The target is a ketosteroid isomerase-like protein from Pseudonocardiaceae, and the sequence shown may be one domain of it. The site is a mixed surface of strands, loops and a helix. Phe40, Leu42, Leu106, Val108 and Phe122 offer greasy contact, Tyr76, Gln87 and Asn124 offer polar partners, and Glu37, Asp79 and Asp80 bring negative charge.

Target sequence: MSQPASPREVAESLSKRFRNRSWAELSELYDENAVVEHPFALPQPMRTEGRAALHERFLSAPTRPFEMSWSAEVIYQTDDPEVVIMQYDSTLTAKEGGKTVTGANLLVIRVRDGRIVHSVDFHNHAAFATLME

The binder is a minibinder of 68 residues. Its second and third helices, and the loop between them, face the target.

Starting binder sequence: MSVDELEEEIERLLEKFEKKPQFYEQVQQVKEFFYYLKRDKGGDSSSKKQVLKILLKILKQYIAFIEQ

Here is the predicted structure of the unmutated complex.
């Protein structure tokens, strides 16, 4: 009870909150100064700095032109006790027309004191871009 | 594919792609992760293989998209 959540437990909480669409509760899993990187973001890599910026990004999820679901999760604990890798599939469905695409994702997550301090998110942005034409 | 075959294929793609300066940052981040995973002794081998398969899939799809 006095120990901070493990990296695996934090990753499990992240997955659960995404699956439950608990957008307002996602940012509290991150350190105040957390950094999230998206190397395959289009048209160029993207970086989000700070819990506050992450919060705003998560809250914007309902305004996207697609619905998202999360499935097939696997968590790999690396030999670094701070670092886990989470892989999952996400299925995006366009709100207009119903076109659907499924893409694989990998998150490399470093956790300290029960909070994410750094994450590198390899999302299949190219596959998701086909949803928008 | 075996773990060794997956690693060799990812390495070949990264070496080819890193010669294109417009993708330098993406390549360095993937390389950093790939070599971290390659050296990692945690987890079981089947989980490591799964991660490598997904990384290869994402990389191939990204490359195909930007080359069209």
């Amino acid at each position: 009870m006095s120990q901070p959540a493990s990296p695996r437990e934090v990753a499990e909480s992240l997955s659960k909150r995404f699956r439950n669409r608990s957008w307002a509760e996602l940012s509290e899993l991150y350190d105040e100064n957390a950094v999230v990187e998206h190397p395959f973001a289009l048209p160029q890599p993207m970086r989000t700095e700070g819990r506050a910026a992450l919060h705003e990004r998560f809250l914007s999820a309902p305004t996207r032109p697609f619905e998202m679901s999360w499935s097939a999760e696997v968590i790999y604990q690396t030999d670094d006790p701070e670092v886990v890798i989470m892989q999952y599939d996400s299925t995006l469905t366009a709100k207009e027309g119903g076109k659907t695409v499924t893409g694989a994702n990998l998150l490399v997550i470093r956790v300290r004191d029960g909070r994410i301090v750094h994450s590198v998110d390899f999302h299949n942005h190219a596959a998701f871009a086909t949803l928008m034409e | 594919m075996s773990v060794d075959e997956l690693e060799e294929e990812i390495e070949r793609l990264l070496e080819k792609f890193e010669k294109k300066p417009q993708f330098y940052e993406q390549v360095q981040q993937v390389k950093e992760f790939f070599y971290y995973l390659k050296r990692d002794k945690g987890g079981d081998s089947s989980s490591k293989k799964q991660v490598l398969k997904i990384l290869l899939k994402i990389l191939k799809q990204y490359i195909a998209f930007i080359e069209q």

Every structure and every binding outcome discussed here comes from a prediction model's calculations, not from a laboratory measurement. The starting binder is the first working design, and each mutant is compared with the working design of the moment.

Q: Would it be possible for you to tell me how predicted binding shifts, if at all, with the mutant carrying glutamate 25 to glycine, glutamine 29 to alanine and leucine 37 to threonine on helix 2, plus aspartate 44 to glycine in the loop?

A: It doesn't shift appreciably, by the prediction, so the working design stays. The binder's Glu25 sits near the target's Glu37, and glycine removes that like charge. Gln29 gives up a hydrogen bond to Glu37, though Ala29 still packs on Pro39 and adds Phe122. Thr37 mostly loses Leu37's packing on the target's Tyr76, while position 44 has little contact either way. Small losses and the relief of like charge may cancel, but four mutations together cannot be separated.

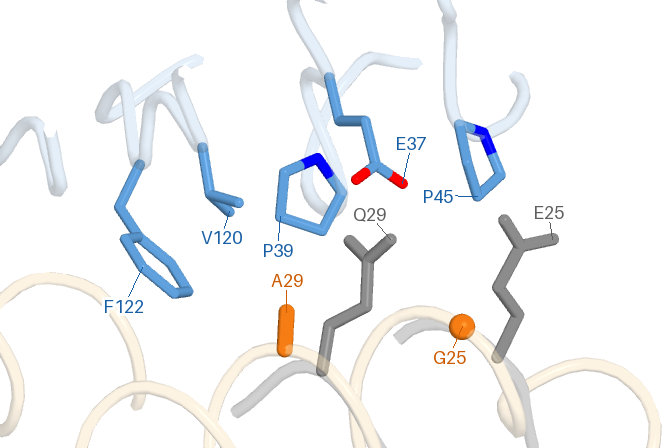
Glutamate 25 to glycine and glutamine 29 to alanine, near the target's Glu37, Pro39, Pro45, Val120 and Phe122, with the old side chain gray, the new one orange and the target's residues blue. Here and below, any dashes link polar atoms that lie close in one sampled model; some don't hold up in repeat predictions, and the text doesn't count them.

Q: So if I introduce glutamate 25 to isoleucine and phenylalanine 33 to tyrosine, both on helix 2, does predicted binding go down?

A: Yes, it is predicted to drop, and by a large margin; the working design is unchanged. Before the mutations, the binder's Phe33 packs against the target's Ile85, Leu106, Val108 and Phe122, and Glu25 lies near Glu37. Afterwards the model cannot place the binder reliably, so there are no new contacts to interpret. Tyrosine brings a polar hydroxyl into a greasy pocket, which may be part of the trouble, but Ile25 arrives with it.

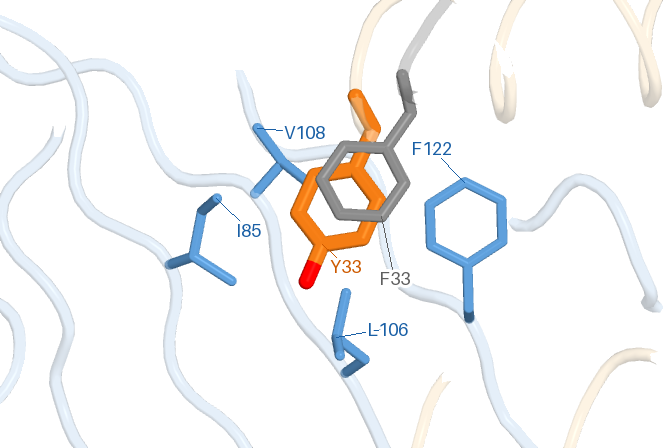
Phenylalanine 33 to tyrosine, beside the target's Ile85, Leu106, Val108 and Phe122.

Q: Would you kindly tell me whether the mutant with valine 30 to leucine and tyrosine 36 to arginine, again on helix 2, is a gain or a loss for predicted binding, in your view?

A: Seemingly a loss, a plain one in the prediction, and the working design stays. Leu30 keeps Val30's packing on the target's Phe40 and Phe122. Tyr36 starts with a hydrogen bond to Thr78 and packing on Thr78 and Val83. Arg36 exchanges these for a salt bridge with Asp80, but it also lies near the target's Arg110. That positive pair may offset the new salt bridge, though the two mutations are not tested apart.

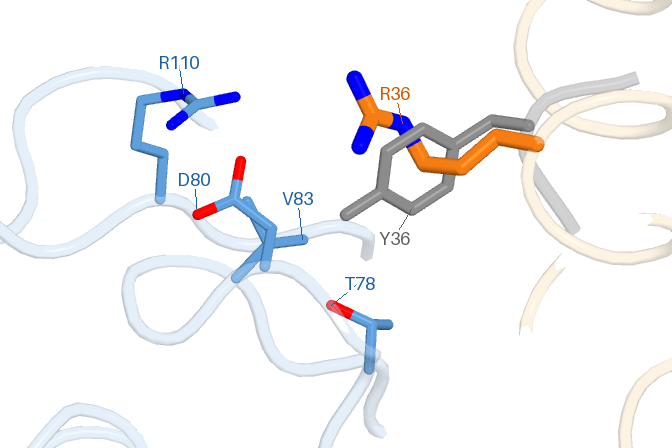
Tyrosine 36 to arginine, near the target's Thr78, Asp80, Val83 and Arg110.

Q: What's the predicted binding outcome of valine 30 to glutamine and leucine 37 to methionine on helix 2, aspartate 40 to lysine in the loop, and isoleucine 58 to threonine on helix 3?

A: A large reduction, according to the prediction, so nothing is carried forward. In the working design, Val30 packs on the target's Phe40 and Phe122, Leu37 packs on Tyr76, and Asp40 bonds to Tyr76 and to the backbone of Asp79. Ile58 touches Phe40, Ala104, Asn105, Phe122 and Asn124. The mutant has no reliably modelled position, so its contacts are unreadable. Putting polar side chains at both 30 and 58 plausibly weakens greasy packing, but the blame cannot be divided.

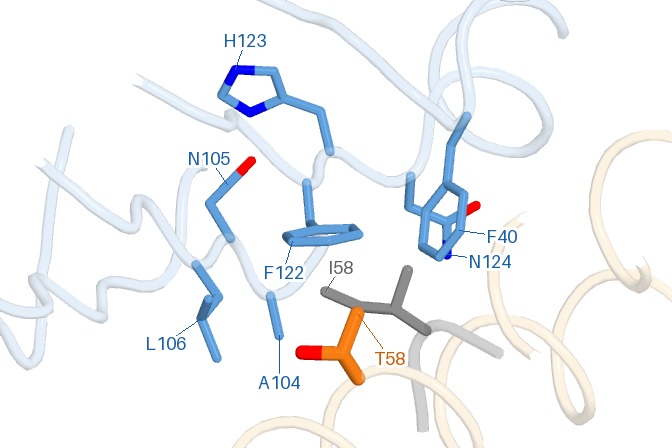
Isoleucine 58 to threonine, near the target's Phe40, Ala104, Asn105, Leu106, Phe122, His123 and Asn124.

Q: Would it be possible for you to tell me how predicted binding shifts, if at all, with glutamate 25 to isoleucine on helix 2, glycine 42 to lysine and glycine 43 to aspartate in the loop, and isoleucine 58 to phenylalanine on helix 3?

A: It shifts sharply downward in the prediction, and the working design stays. Ile25 now packs on the target's Pro45, and Phe58 still reaches Phe40, Ala104 and Phe122, adding His123. The loop fares differently. Backbone hydrogen bonds from Gly42 to Tyr76 and from Gly43 to Gln77 disappear, and neighbouring Asp40 loses its contacts with Tyr76. Asp43 also brings negative charge near the target's Asp79, a likely contributor, though not an isolated one.

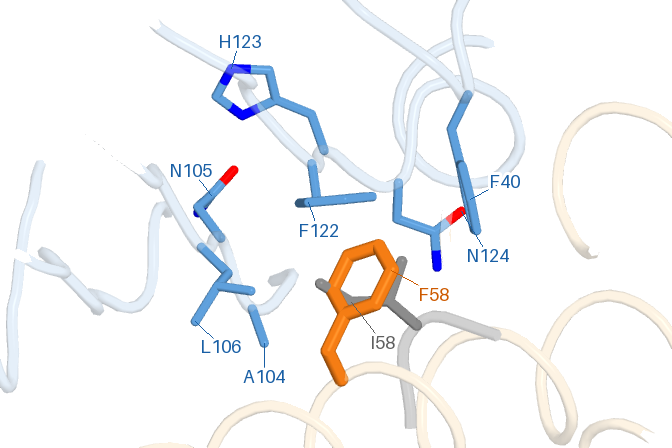
Isoleucine 58 to phenylalanine, near the target's Phe40, Ala104, Asn105, Leu106, Phe122, His123 and Asn124.

Q: So if I introduce glutamine 29 to phenylalanine on helix 2 and isoleucine 58 to tyrosine on helix 3, does predicted binding go down?

A: Yes, a plain drop is predicted, and the working design remains as it was. Gln29's hydrogen bond to the target's Glu37 is lost, while Phe29 packs on Glu37, Pro39, Val120 and Phe122. Tyr58 keeps most of Ile58's packing and adds a hydrogen bond to the backbone of His123. On paper the contacts look richer, so they do not explain the loss.

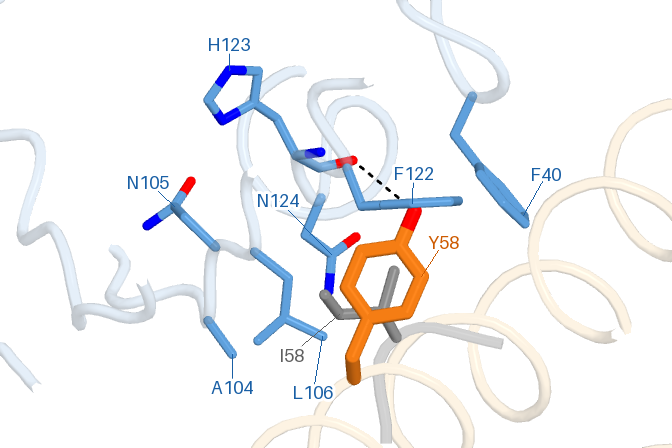
Isoleucine 58 to tyrosine, near the target's Phe40, Ala104, Asn105, Leu106, Phe122, His123 and Asn124.

Q: Would you kindly tell me whether glutamine 29 to tyrosine on helix 2, with aspartate 40 to asparagine in the loop, is a gain or a loss for predicted binding, in your view?

A: Seemingly a gain, a plain one in the prediction, so this mutant becomes the working design. Tyr29 keeps the hydrogen bond to the target's Glu37 and packs on Glu37, Pro39 and Phe122, where Gln29 packs only on Pro39. Asn40 gives up Asp40's contacts with Tyr76 but keeps its bond to the backbone of Asp79, now without a like charge nearby. Tyrosine's mix of aromatic surface and polar group probably suits this spot, although Asn40 may share the credit.

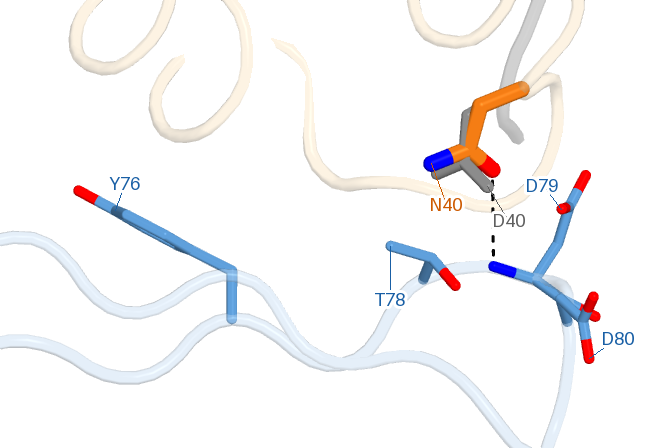
Aspartate 40 to asparagine, near the target's Tyr76, Thr78, Asp79 and Asp80.

Q: What's the predicted binding outcome of glutamine 61 to asparagine and tyrosine 62 to histidine, both on helix 3?

A: An improvement, plainly so in the prediction, and both mutations are carried forward. Asn61 keeps Gln61's hydrogen bond to the target's Asn124 and now packs on it too. His62 still packs on Phe40 but lets go of Leu42. Nearby, Leu55 gains contact with Phe122, and Ile58 with His123. A smaller polar side chain at 61 seems sufficient for Asn124, but the pair cannot be split.

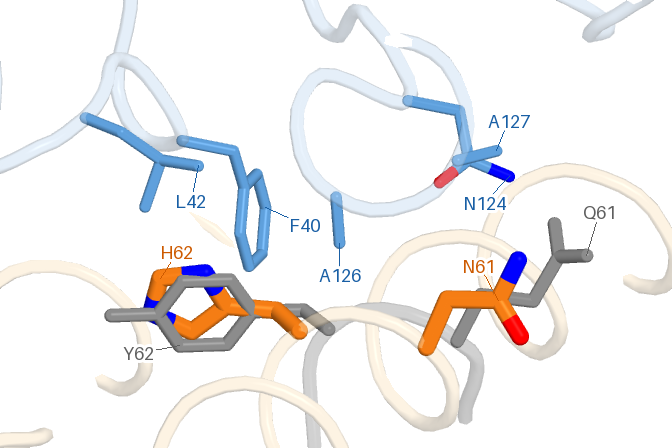
Tyrosine 62 to histidine and glutamine 61 to asparagine, near the target's Phe40, Leu42, Asn124, Ala126 and Ala127.

Q: Would it be possible for you to tell me how predicted binding shifts, if at all, with isoleucine 54 to leucine and leucine 55 to phenylalanine, neighbours on helix 3?

A: It shifts far downward in the prediction, leaving the working design in place. Ile54 packs on the target's Gln87, Ala104, Asn105 and Leu106, whereas Leu54 holds only Gln87 and Ala104. Phe55 keeps Leu55's contact with Phe122. Elsewhere, Ile58 loses Phe122 and His123, and Val51 loses Leu106. The bulkier Phe55 may disturb its neighbours' packing, but Leu54 is an equally live suspect.

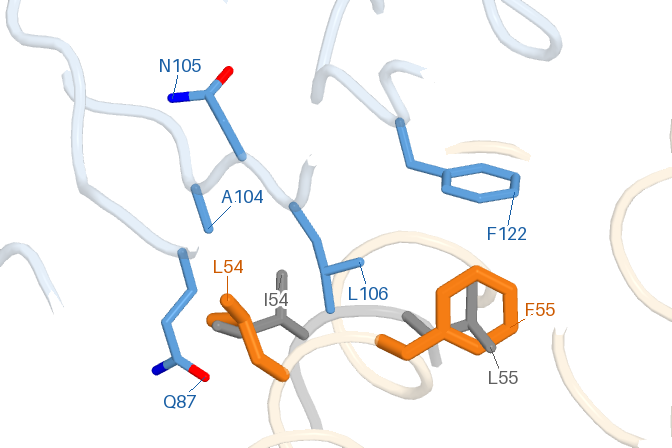
Isoleucine 54 to leucine and leucine 55 to phenylalanine, near the target's Gln87, Ala104, Asn105, Leu106 and Phe122.

Q: So if I introduce serine 47 to glycine and phenylalanine 65 to serine, towards opposite ends of helix 3, does predicted binding go down?

A: Yes, the predicted drop is large, and the working design stays. Phe65 packs on the target's Leu42, Ala126 and Ala129; Ser65 retains only faint contact with the first two. Gly47 likewise loses most of Ser47's packing on Tyr76. A small polar serine is a poor replacement for a large aromatic ring on a greasy patch, which probably matters here, though Gly47 is not ruled out.

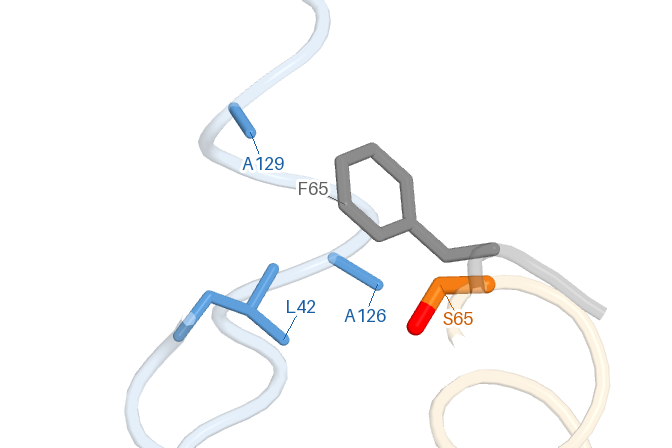
Phenylalanine 65 to serine, near the target's Leu42, Ala126 and Ala129.

Q: Would you kindly tell me whether tyrosine 29 to glutamate and phenylalanine 33 to leucine on helix 2, with lysine 57 to glutamate and isoleucine 58 to methionine on helix 3, is a gain or a loss for predicted binding, in your view?

A: Seemingly a loss, and a large one in the prediction; the working design is kept. Glu29 loses Tyr29's hydrogen bond to the target's Glu37 and sets a like charge beside it. Leu33 still packs on Ile85, Val108 and Phe122, adding Leu106. Glu57 finds no lasting partner, and Met58 keeps Phe40, Phe122 and His123 but loses Asn124. Repulsion at 29 is a reasonable suspect among the four.

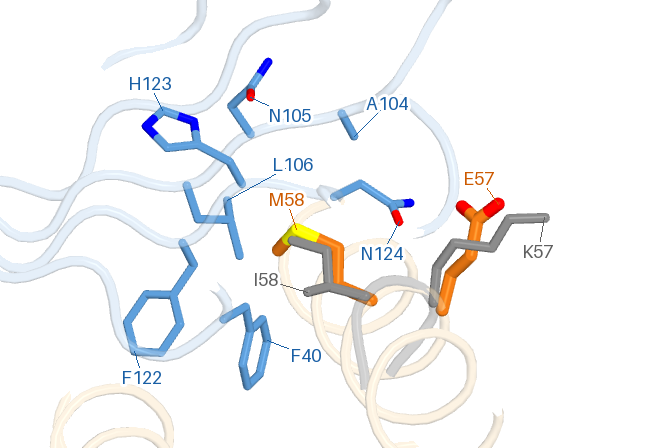
Isoleucine 58 to methionine and lysine 57 to glutamate, near the target's Phe40, Ala104, Asn105, Leu106, Phe122, His123 and Asn124.

Q: What's the predicted binding outcome of valine 30 to leucine on helix 2 and leucine 55 to tyrosine on helix 3?

A: A large reduction in the prediction, so the working design does not change. Leu30 keeps the target's Phe40 and adds Pro39, while Tyr55 keeps Phe122 and adds Phe40. Both mutated positions therefore gain contact, yet Phe33 loses Ile85 and Gln26 loses Phe40. Extra bulk may be pushing neighbours out of place, but the contacts do not settle which mutation is responsible.

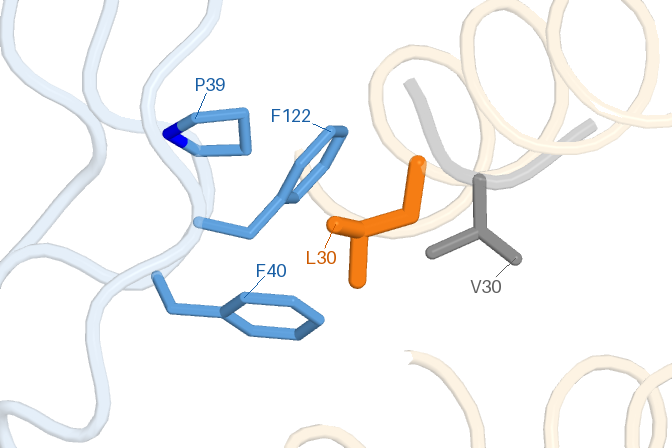
Valine 30 to leucine, near the target's Pro39, Phe40 and Phe122.

Q: Would it be possible for you to tell me how predicted binding shifts, if at all, with tyrosine 29 to aspartate on helix 2 and lysine 41 to leucine in the loop?

A: It shifts strongly downward in the prediction, and the working design stays. Asp29 still packs on the target's Pro39, but the hydrogen bond to Glu37 is replaced by a like charge close by. Leu41 loses the backbone hydrogen bond that Lys41 makes to Asp79. Tyr36 also lets go of Thr78. Negative charge facing Glu37 is a likely cost, with the loop change a possible partner in it.

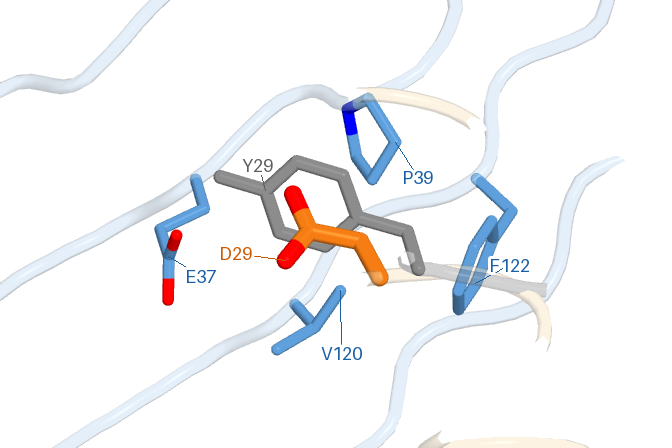
Tyrosine 29 to aspartate, near the target's Glu37, Pro39, Val120 and Phe122.

Q: So if I introduce tyrosine 36 to asparagine on helix 2 and isoleucine 58 to glutamate on helix 3, does predicted binding go down?

A: Yes, it is predicted to fall heavily, and the working design is retained. Asn36 loses both the hydrogen bond and the packing that Tyr36 has with the target's Thr78. Glu58 still touches Phe40 and Asn124 but loses Phe122 and His123. A charged side chain is poorly suited to packing between aromatic residues, so Glu58 probably hurts, without being proven the sole cause.

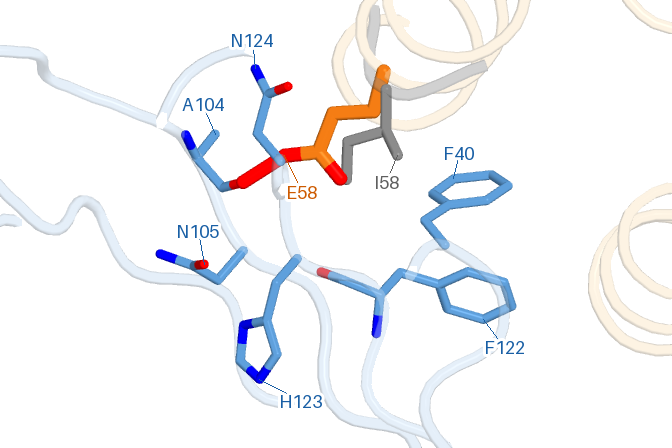
Isoleucine 58 to glutamate, near the target's Phe40, Ala104, Asn105, Phe122, His123 and Asn124.

Q: Would you kindly tell me whether valine 30 to serine on helix 2, asparagine 40 to aspartate in the loop, and isoleucine 54 to serine with lysine 57 to glutamate on helix 3 are together a gain or a loss for predicted binding, in your view?

A: Seemingly a gain, plain in the prediction, and this mutant becomes the working design. Ser30 has only slight contact where Val30 packs on the target's Phe40. Asp40 recovers the hydrogen bond and packing with Tyr76. Ser54 gives up Ala104 and Asn105 but hydrogen-bonds to Gln87. Glu57, replacing a nearly idle lysine, bonds to Asn124 and to the backbone of Ala104. Added polar pairing plausibly outweighs the lost greasy contact, for the group as a whole.

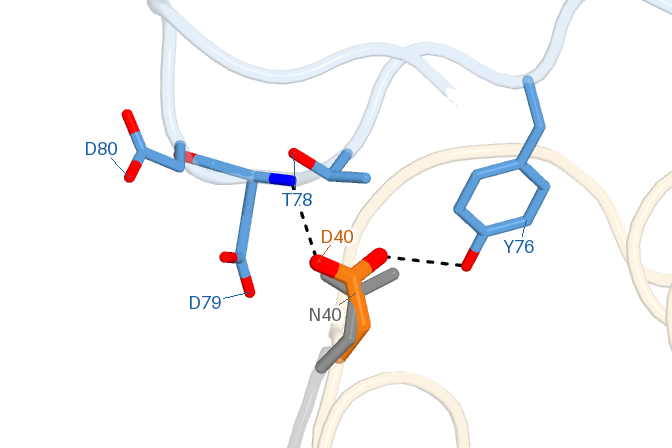
Asparagine 40 to aspartate, near the target's Tyr76, Thr78, Asp79 and Asp80.

Q: What's the predicted binding outcome of serine 30 to valine and leucine 37 to phenylalanine, both on helix 2?

A: A reduction, a plain one in the prediction, so Ser30 and Leu37 stay. Val30 regains packing on the target's Phe40, and Phe37 keeps Tyr76 while adding Ile85. Away from these positions, Phe33 loses Phe122, Tyr36 loses its hydrogen bond to Thr78, and Asp40 loses packing on Thr78. The larger ring at 37 may cause some of this shuffling, but the local contacts alone would not foretell a loss.

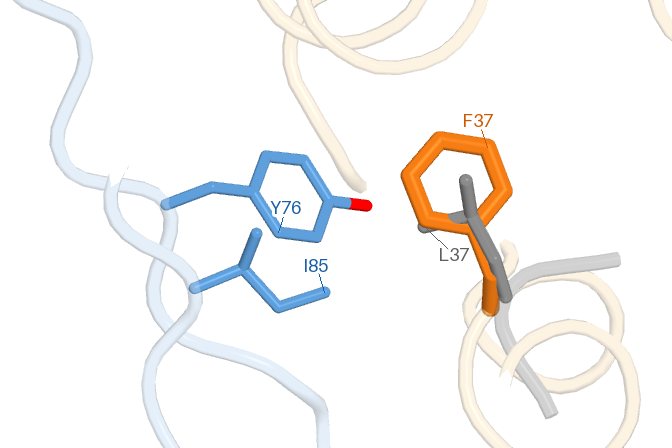
Leucine 37 to phenylalanine, near the target's Tyr76 and Ile85.

Q: Would it be possible for you to tell me how predicted binding shifts, if at all, with phenylalanine 33 to leucine on helix 2 and glycine 42 to lysine in the loop?

A: It doesn't shift to any useful degree in the prediction, and the working design stays. Leu33 packs on the same four target residues as Phe33: Ile85, Leu106, Val108 and Phe122. Lys42 loses Gly42's backbone hydrogen bond to Tyr76, and Asp40 loses packing there, while Arg39 gains a salt bridge with Asp79. Leucine seems greasy enough for position 33, and the loop's gains and losses may balance.

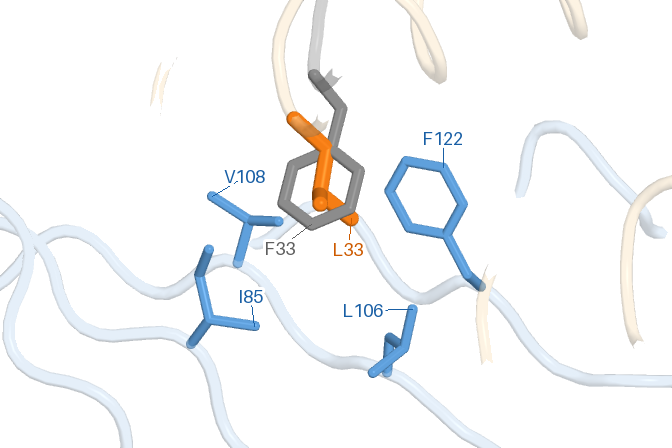
Phenylalanine 33 to leucine, near the target's Ile85, Leu106, Val108 and Phe122.

Q: So if I introduce tyrosine 36 to methionine on helix 2 and serine 47 to aspartate on helix 3, does predicted binding go down?

A: No, it holds about steady in the prediction, so the working design is not replaced. Met36 keeps packing on the target's Thr78 but loses the hydrogen bond there and the contact with Val83. Asp47 swaps Tyr76 for Val74, and Gly43 gains a backbone hydrogen bond to Tyr76. Methionine's greasy side chain may preserve enough of the contact at 36, though compensation elsewhere is also possible.

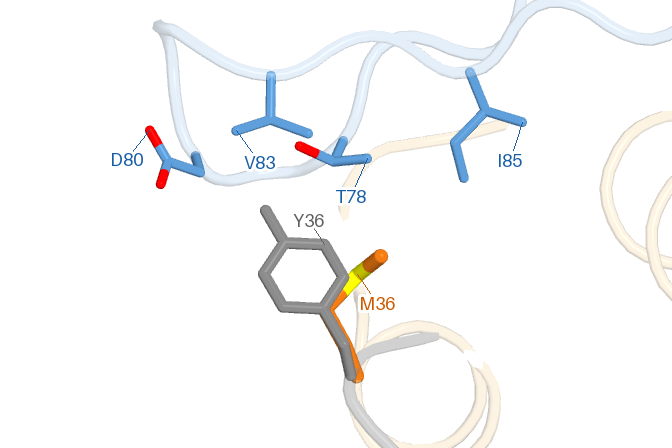
Tyrosine 36 to methionine, near the target's Thr78, Asp80, Val83 and Ile85.

Q: Would you kindly tell me whether phenylalanine 33 to leucine on helix 2, with alanine 64 to lysine on helix 3, is a gain or a loss for predicted binding, in your view?

A: Seemingly neither; the prediction calls it a wash, and the working design stands. Leu33 keeps the target's Val108 and Phe122 but loses Ile85 and Leu106, while Leu37 picks up Ile85. Position 64 has no lasting target contact as alanine or as lysine. Leucine again appears tolerable at 33, perhaps because it remains greasy.

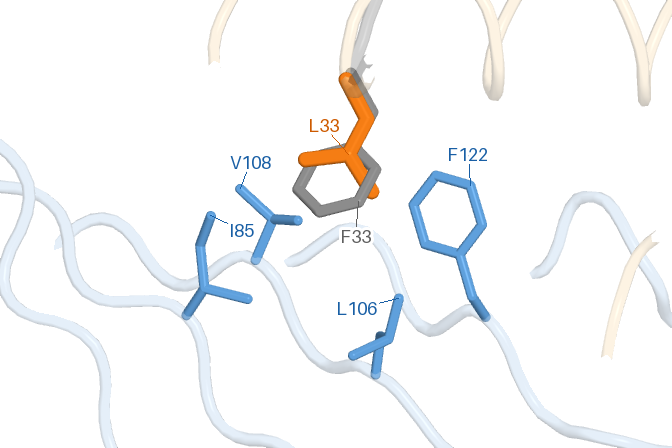
Phenylalanine 33 to leucine, near the target's Ile85, Leu106, Val108 and Phe122.

The best design overall is therefore the mutant that brings in Ser30, Asp40, Ser54 and Glu57, built on the earlier Tyr29, Asn61 and His62. It is predicted to bind far better than the starting binder, and its modelled interface is confident.

Final binder sequence: MSVDELEEEIERLLEKFEKKPQFYEQVQYSKEFFYYLKRDKGGDSSSKKQVLKSLLEILKNHIAFIEQ

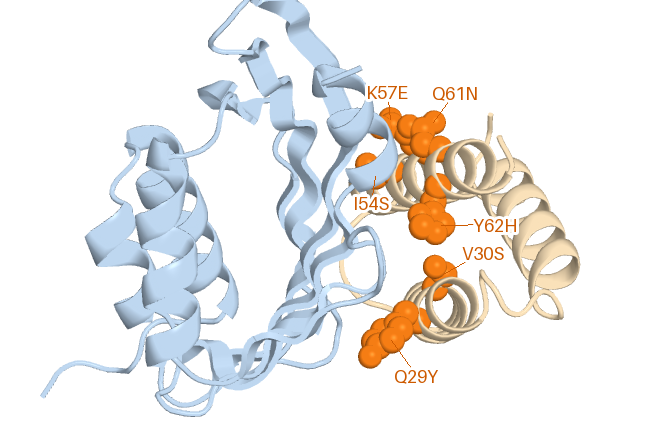
The whole final complex, with the target pale blue, the binder pale orange and the side chains that differ from the start shown as orange spheres.

So what does this target want from a binder? The predictions favor a greasy core with polar side chains placed where they find partners. Binder position 33 needs a greasy side chain facing the target's Ile85, Leu106, Val108 and Phe122; phenylalanine and leucine both serve. Isoleucine is the safest choice at 58, since every replacement tried there comes with a loss, though always in company. Leucine at 55 and phenylalanine at 65 also look worth keeping, with the same caution.

Position 29 favors tyrosine, which packs on the target's Pro39 and Phe122 while bonding to Glu37. Acids there are best avoided, because both come with large predicted losses. On helix 3, Ser54 toward Gln87, Glu57 toward Asn124 and Ala104's backbone, and Asn61 toward Asn124 form a polar set that the predictions favor, though no member is proven alone. His62 keeps contact with Phe40.

At 36, tyrosine or methionine is favored over arginine, which lies near the target's Arg110. At 37, leucine is the choice to keep. Asp40 works in the final design despite the nearby Asp79, apparently helped by its bonds to Tyr76 and Asp79's backbone. The glycines at 42 and 43 allow useful backbone bonds, although Lys42 is tolerated in one pairing.

Above all, more contact is not automatically better: bulkier side chains at 30, 37 and 55 gain or keep contacts in mutants that are still predicted to bind less well.